# A helical minibinder for a DUF386 domain-containing protein

Target, a DUF386 domain-containing protein from a Planctomycetota bacterium: MIVDRVENGRLYEPMHKQFQKAFAVLRDPAIAQKPDGRYSVDGDDLYYIVQHYTTKPIDQGRFESHRKYIDIQALIAGQETLAWSPIQGLEVVEPYDEAKDIMFYRVGTIQAQARLEPGLFCLLYPNDAHLPSCQVACPAAVHKVVFKIRV

Starting binder, 67 residues: GNLSKEEIAEMIEILMKMQDMANEMLEEAMDIQEKNGGKSSKEIEEMIKMLQEMLEMLFKMVAALQQ

Co-folded model of the target and the binder:
Amino acid sequence: MIVDRVENGRLYEPMHKQFQKAFAVLRDPAIAQKPDGRYSVDGDDLYYIVQHYTTKPIDQGRFESHRKYIDIQALIAGQETLAWSPIQGLEVVEPYDEAKDIMFYRVGTIQAQARLEPGLFCLLYPNDAHLPSCQVACPAAVHKVVFKIRV
Amino acid sequence: GNLSKEEIAEMIEILMKMQDMANEMLEEAMDIQEKNGGKSSKEIEEMIKMLQEMLEMLFKMVAALQQ
């Protein structure tokens, strides 16, 4: 898991051939005007999802992971907590769904938490189990972008 | 306004249920659209637009209640 400021995104661009494009879209103010939905940047190799929701208590969630895609998660508005653990040793509660590229785990030990807010991003690889969209202190309205980058 | 903390919390919970429903419906509508190669009926396109507008409105309502 990497958490940093969006303005530092270029430090991570050498790590994957699609990261430069992902961070360029994230830096563009036009991202804030996209309606909820899914948007291709480079076919299925790079796309992003725009979402609006309200945060929920951490005890209502489950850890998730992805096998085919890397996540870059960033908030346009609001705040949330993202809980993290490596996938090793987690109890699987739903097996890997090939069509949705998702696997679910019972929340056990949380090894780290990140408070996300506008100007930050969270980069999550297949070994990063994560529970996003958790409230900080109370339910909060969130406007989020999630980039999906093919491994 | 004159709403109690408990009343505000109840209103937010209702709005969250509406958001959850709208998000599920949007996912289903977009899945139908993708399954058809990006083609969809005018009804599906109109539903997607309505759900997008509803989600933006619900976000604003929740944000306003938390001030």
């Amino acid at each position: 898991m990497i958490v940093d400021r969006v303005e530092n995104g270029r430090l991570y661009e050498p790590m994957h051939k699609q990261f430069q494009k992902a961070f360029a879209v994230l830096r563009d103010p036009a991202i804030a005007q996209k309606p909820d939905g899914r948007y291709s940047v480079d076919g299925d190799d790079l796309y992003y999802i725009v979402q609006h929701y309200t945060t929920k208590p951490i005890d209502q969630g489950r850890f998730e992971s992805h096998r085919k895609y890397i996540d870059i998660q960033a908030l346009i508005a609001g705040q949330e907590t993202l809980a993290w653990s490596p996938i090793q040793g987690l109890e699987v509660v739903e097996p890997y769904d090939e069509a949705k590229d998702i696997m679910f785990y019972r929340v056990g030990t949380i090894q780290a938490q990140a408070r996300l807010e506008p100007g930050l991003f969270c980069l999550l690889y297949p070994n990063d189990a994560h529970l996003p969209s958790c409230q900080v202190a109370c339910p909060a309205a969130v406007h989020k972008v999630v980039f999906k980058i093919r491994v | 306004g004159n709403l109690s903390k408990e009343e505000i919390a109840e209103m937010i919970e209702i709005l969250m249920k509406m958001q959850d429903m709208a998000n599920e419906m949007l996912e289903e509508a977009m899945d139908i659209q993708e399954k058809n190669g990006g083609k969809s009926s005018k009804e599906i396109e109109e539903m997607i637009k309505m759900l997008q507008e509803m989600l933006e409105m619900l976000f604003k309502m929740v944000a306003a209640l938390q001030q």

The target site comprised strand residues Gly37 to Tyr39, His52 to Thr54, Ala77 and Ala141 to His143, along with loop residues Pro35, Asp36, Lys56, Pro139 and Ala140. The binder's first helix ran past target Lys56, Thr54 and His52 toward Arg38, and its second ran from target Pro35 and Asp36 toward Pro139.

All structures and binding effects described here were computed, and none was measured. Each mutant was compared with the parent sequence, meaning the best design up to that point.

## The Thr54 edge and the surface around Ala141

M16A gave a predicted gain in binding. Met16, in the binder's first helix, had rested against target Thr54 and Lys56, whereas alanine touched only Thr54. Binder Glu34 also stopped packing against target Arg38. The contacts alone did not explain the gain, though a small, helix-favoring residue may have fitted this polar edge more easily than a long, flexible one. M16A entered the parent sequence.

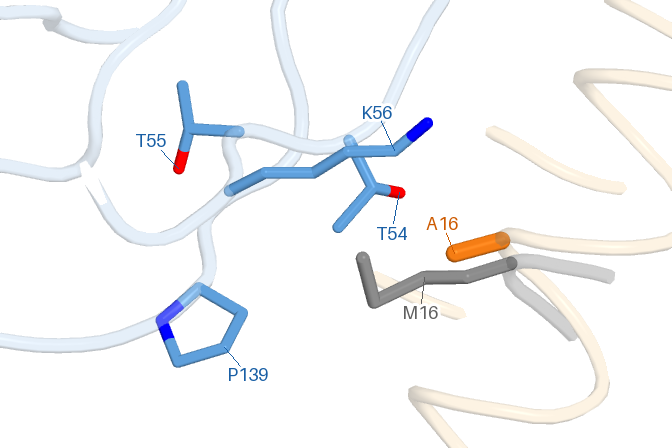
M16A beside target Thr54, Lys56 and Pro139, with the old side chain in gray, the new one in orange and target residues in blue. Each close-up shows one of several predicted models, with close polar atoms joined by dashes; some don't hold up in repeat predictions, and the text doesn't count them.

F59T was computed to be unfavorable and was dropped. From the second helix, the ring of binder Phe59 had covered target His52, Ala141, Val142 and His143, but threonine reached only His52. A short, polar side chain probably could not replace a broad aromatic face on these strands.

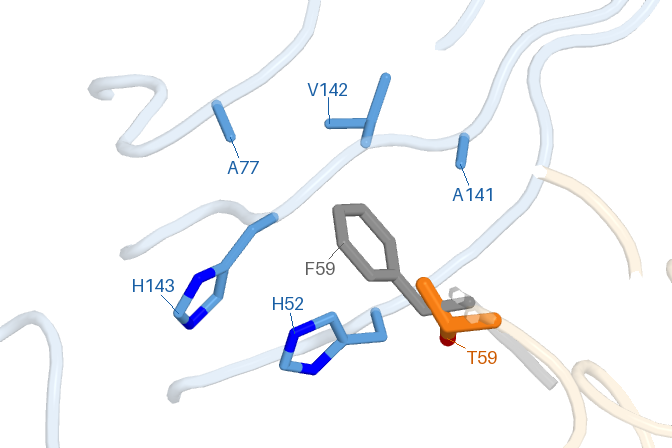
F59T with target His52, Ala77 and Ala141 to His143.

Q66H left predicted binding about the same. Near the binder's C-terminus, histidine preserved the hydrogen bond that Gln66 had made to the backbone of target Pro139, and also leaned on Ala140. The added contact brought no evident benefit, and glutamine stayed.

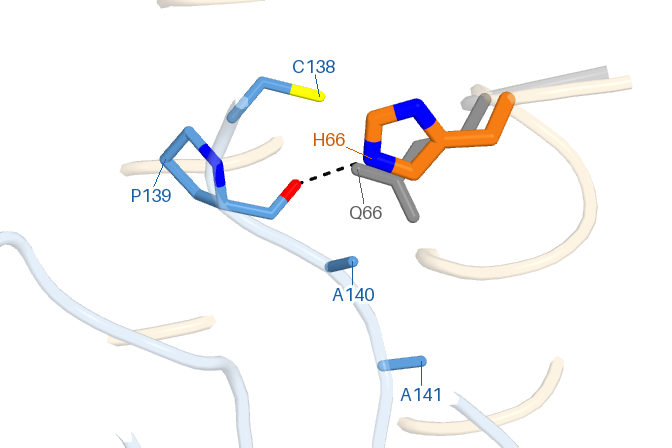
Q66H next to target Cys138, Pro139, Ala140 and Ala141.

## The Arg38 strand and the Pro139 loop

E27W made little predicted difference and was not kept. Binder Glu27 had formed a salt bridge with target Arg38, while tryptophan lay against Gly37, Arg38 and Ile49. The bridge from binder Asp31 to Arg38 disappeared too. New aromatic packing may have roughly offset the lost charge pairing.

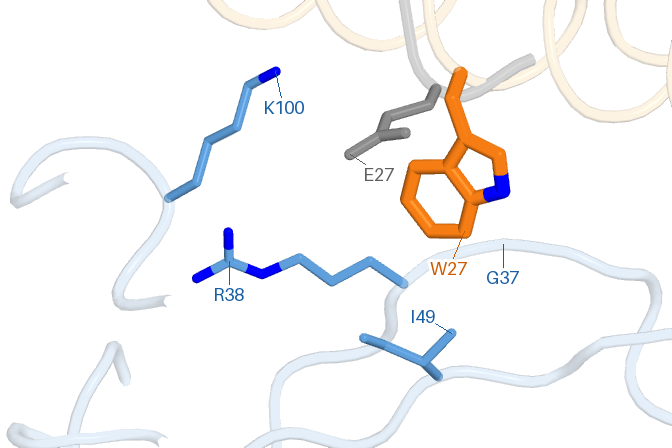
E27W among target Gly37, Arg38, Ile49 and Lys100.

The M30S and Q66R mutant was a poorer predicted binder, so neither substitution was retained. Binder Met30 had covered target Gly37, and serine made no lasting contact. Arg66 kept the hydrogen bond to the target Pro139 backbone and reached Cys138. Elsewhere, binder Val62 gained contact with target Ala140, and binder Asp31 lost its salt bridge to Arg38. Uncovering the glycine was a plausible cause, but neither substitution was tested alone.

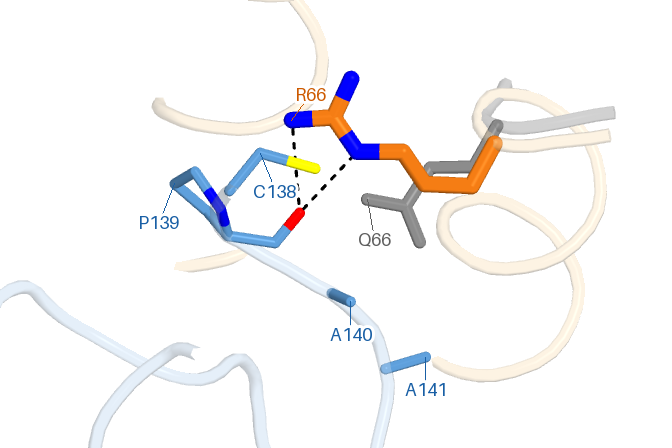
Q66R alongside target Cys138 to Ala141.

With M30L and A63V together, the design was predicted to bind more tightly. Leu30 packed against target Gly37 and Arg38, where the parent's methionine had reached only Gly37. Binder position 63 merely grazed target Ala141 as either alanine or valine. Leucine may have fitted well over the glycine and the nonpolar stem of the arginine, although its share of the gain could not be separated from valine's. Both substitutions joined M16A in the parent sequence.

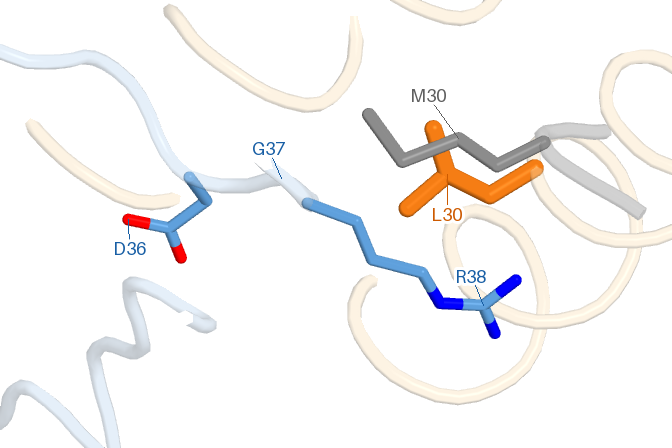
M30L facing target Asp36, Gly37 and Arg38.

## The helix surfaces and the Tyr53 strand

Combining M25Q with E56R was computed to be neutral. Neither binder position, one in each helix, held a steady contact with the target before or after. That probably explained why changes in polarity and charge mattered so little, and the parent sequence stood.

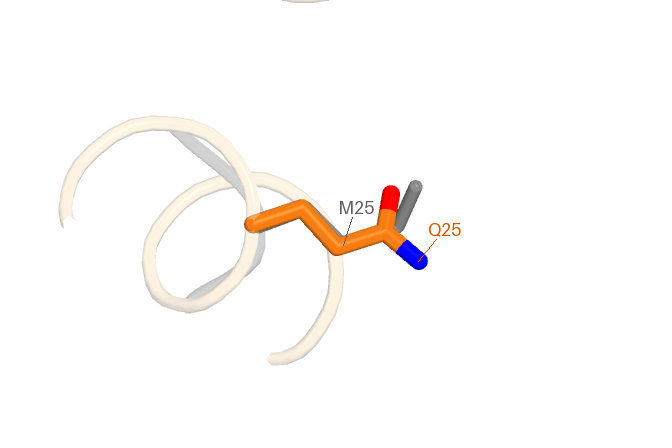
M25Q, with no target residue near enough to draw.

For E45Q, predicted binding was essentially unchanged. The substitution removed a negative charge from the binder's second helix, at a position where neither side chain engaged the target. It was not carried forward.

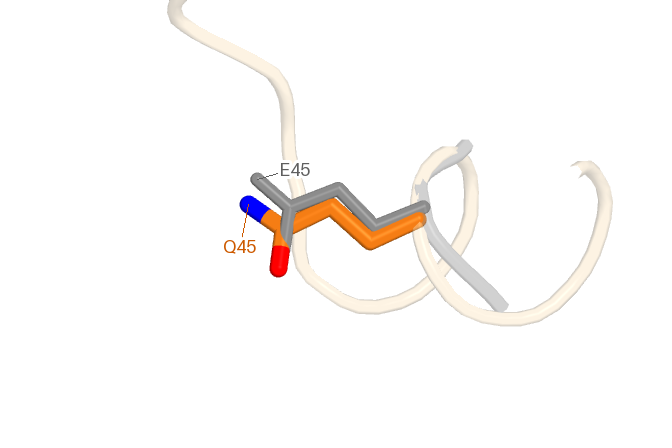
E45Q, with no target residue in drawing range.

Q19N with L26N produced a large predicted loss and was discarded. Binder Gln19 had packed against target Tyr53 and hydrogen-bonded to both the backbone and side chain of Thr54, while binder Leu26 had rested on Asp36. The mutant could not be placed on the target with confidence, so its contacts were unknown. Asparagine is one carbon shorter than glutamine and might have fallen short of Thr54. It is also more polar than leucine and less suited to a helix. Either substitution, or both, could have been responsible.

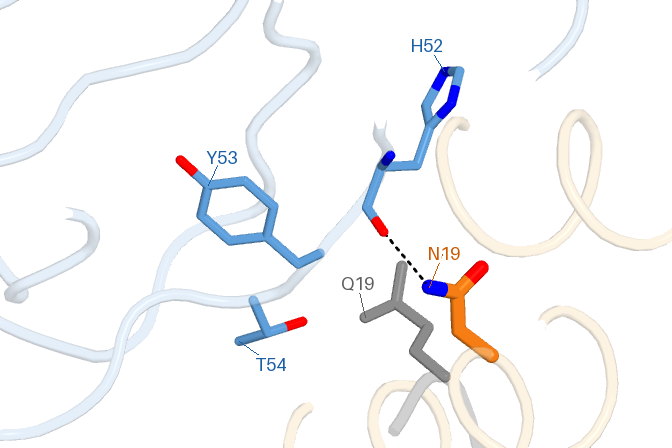
Q19N near target His52, Tyr53 and Thr54.

## The periphery of the interface

The E28K and E53M pair yielded neither a predicted gain nor a loss. One substitution reversed a charge in the binder's first helix, and the other made a spot on the second nonpolar. Old and new residues alike lacked steady target contacts, and the pair was set aside.

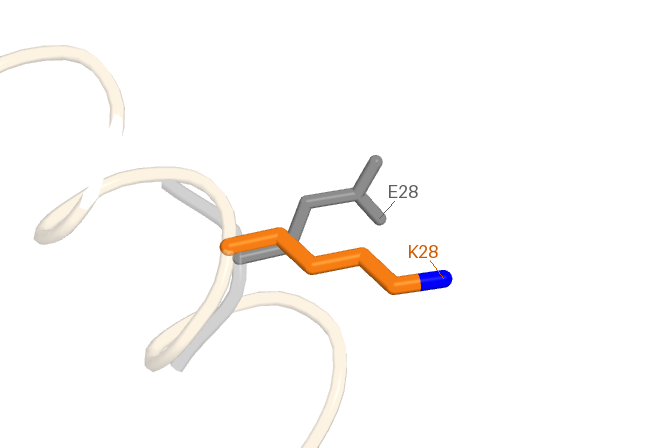
E28K, with no target residue close enough to show.

E53M alone was also computed to be neutral and was not adopted. Like the glutamate, binder Met53 found no target surface to bury against. This suggested that the preceding pair had not concealed two opposing effects.

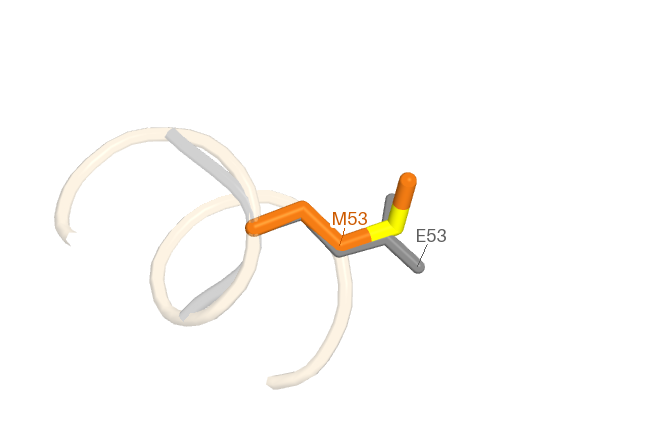
E53M, with no target residue near enough to appear.

A mutant carrying I48K and E56R was expected to bind about as well as the parent sequence. Binder position 48 stayed clear of the target as isoleucine or lysine, and Arg56 only brushed target Gln33, which the glutamate had not reached. The extra positive charge on the second helix found no acidic partner on the target, and neither substitution was kept.

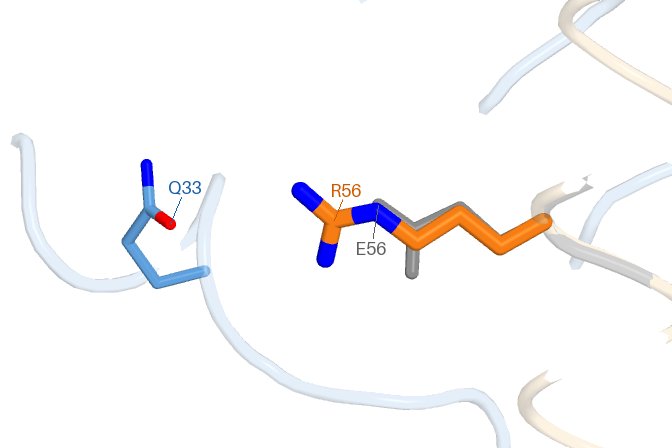
E56R with target Gln33.

E13L had no clear effect on predicted binding. Binder Glu13, early in the first helix, had made no steady contact, whereas leucine settled against target Pro139. Binder Gln66 moved its hydrogen bond from the backbone of Pro139 to that of Ala141 and packed against Ala140. Leucine suits a nonpolar proline ring, but the contact may have been too peripheral to matter. Glu13 remained.

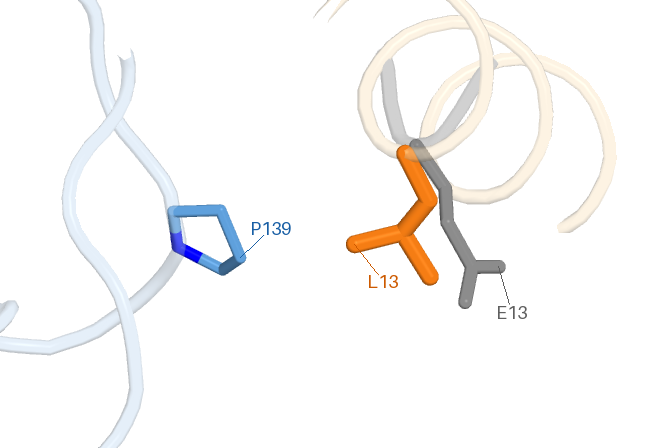
E13L beside target Pro139.

On its own, E56R was a comparable predicted binder to the parent sequence and was not retained. Neither side chain at this binder position made steady contact, although binder Gln66 picked up packing with target Ala140. The result agreed with both earlier mutants containing this charge reversal.

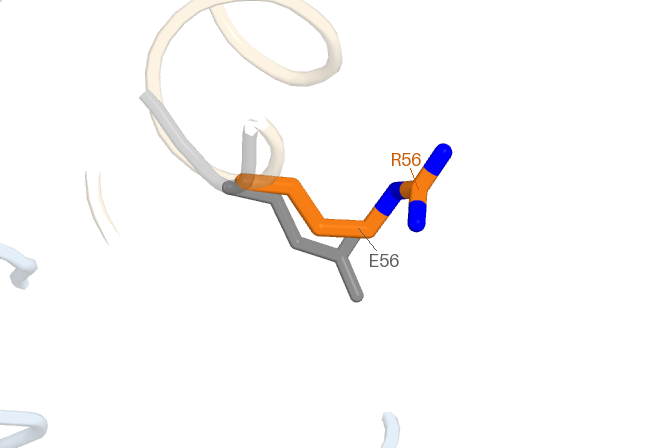
E56R, with no target residue within drawing distance.

## Around His52 and the neighboring loops

N23V combined with F59T was expected to be a weaker binder, and the parent sequence was unchanged. Binder Asn23 had hydrogen-bonded to the backbone of target His52, which valine, lacking a polar group, barely reached. Thr59 again kept His52 but gave up Ala141, Val142 and His143, while binder Gln66 added contact with target Ala140. F59T alone had been unfavorable in an earlier parent, so it may have accounted for this loss without any contribution from N23V.

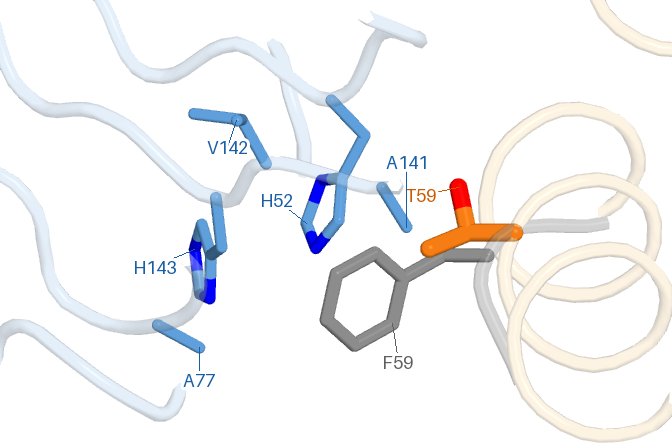
F59T facing target His52, Ala77, Ala141, Val142 and His143.

L55V came out level with the parent sequence in predicted binding. In the second helix, valine kept leucine's contact with target Asp36 and added His52. Binder Glu27 gained a salt bridge to target Arg38, but binder Leu26 and Leu30 lost their contacts with Asp36 and Gly37, respectively. These shifts may have balanced out, and Leu55 stayed.

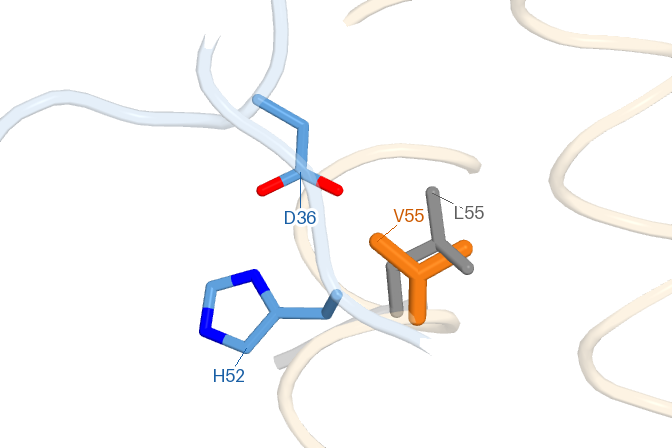
L55V with target Asp36 and His52.

E6P together with N23R scarcely altered predicted binding, and neither was adopted. Binder position 6, near the start of the first helix, was away from the target as either residue. Arg23 exchanged the asparagine's hydrogen bond to the target His52 backbone for packing against Tyr53. That bond therefore seemed replaceable, at least in this combination.

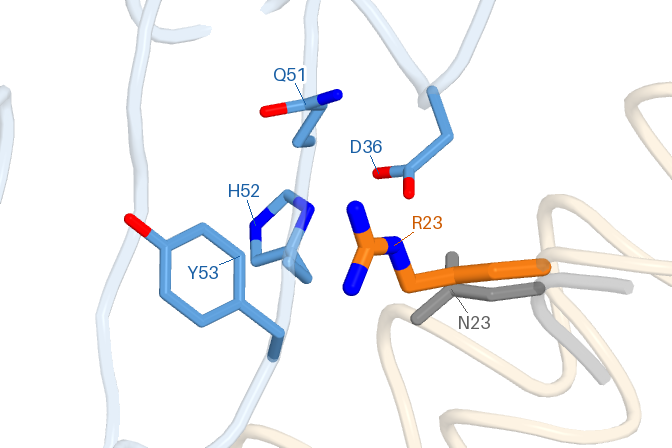
N23R near target Asp36, Gln51, His52 and Tyr53.

F59M was predicted to bind much more weakly and was not kept. Binder Met59 still touched target His52, Ala141 and Val142 but, like threonine, missed His143. Both results suggested a need for the flat, rigid ring of phenylalanine. The contacts did not explain why methionine, which preserved more of them, incurred the larger predicted loss.

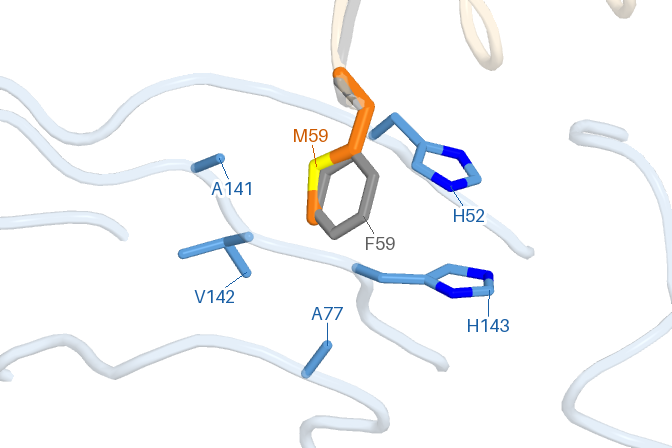
F59M against target His52, Ala77 and Ala141 to His143.

With Q66L, the prediction showed no appreciable change, and Gln66 was retained. Leucine could not form the hydrogen bond to the target Pro139 backbone and lay against Ala140 instead. Binder Glu34 also came close to the like-charged target Asp44. As with histidine, the outcome suggested that this end of the binder tolerated varied chemistry.

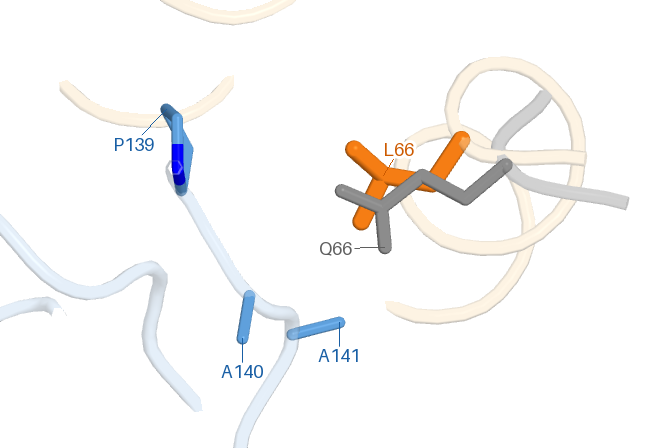
Q66L next to target Pro139, Ala140 and Ala141.

## The resulting design and the target's preferences

The best design carried M16A, M30L and A63V. It was a better predicted binder than the starting sequence, and its interface was modelled with confidence.

Final sequence: GNLSKEEIAEMIEILAKMQDMANEMLEEALDIQEKNGGKSSKEIEEMIKMLQEMLEMLFKMVVALQQ

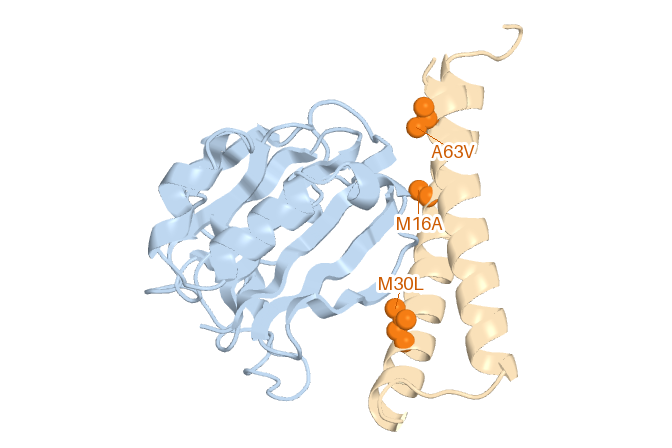
The final complex, with the target in pale blue, the binder in pale orange and side chains that differ from the start as orange spheres.

The predictions most clearly favored phenylalanine at binder position 59, spanning target His52 and Ala141 to His143. They also favored keeping Gln19, hydrogen-bonded to target Thr54, together with Leu26 on Asp36, although these two were only changed jointly. Small alanine was preferred to methionine at binder position 16. Nonpolar Leu30 over target Gly37 and Arg38 was favored in combination with Val63.

Around this core, binder Asp20 paired with target Lys56, Asp31 and Glu34 paired with Arg38, Gln52 hydrogen-bonded to the Asp36 backbone, and Val62 rested on Ala141. These binder positions were never substituted, so their importance remained untested. Binder positions 23, 27, 55 and 66 each accepted an alternative, while charge changes away from the interface and added contacts at its rim brought no predicted gain.

The predictions argued against threonine or methionine at binder position 59, asparagine at both 19 and 26, and serine at 30 combined with arginine at 66.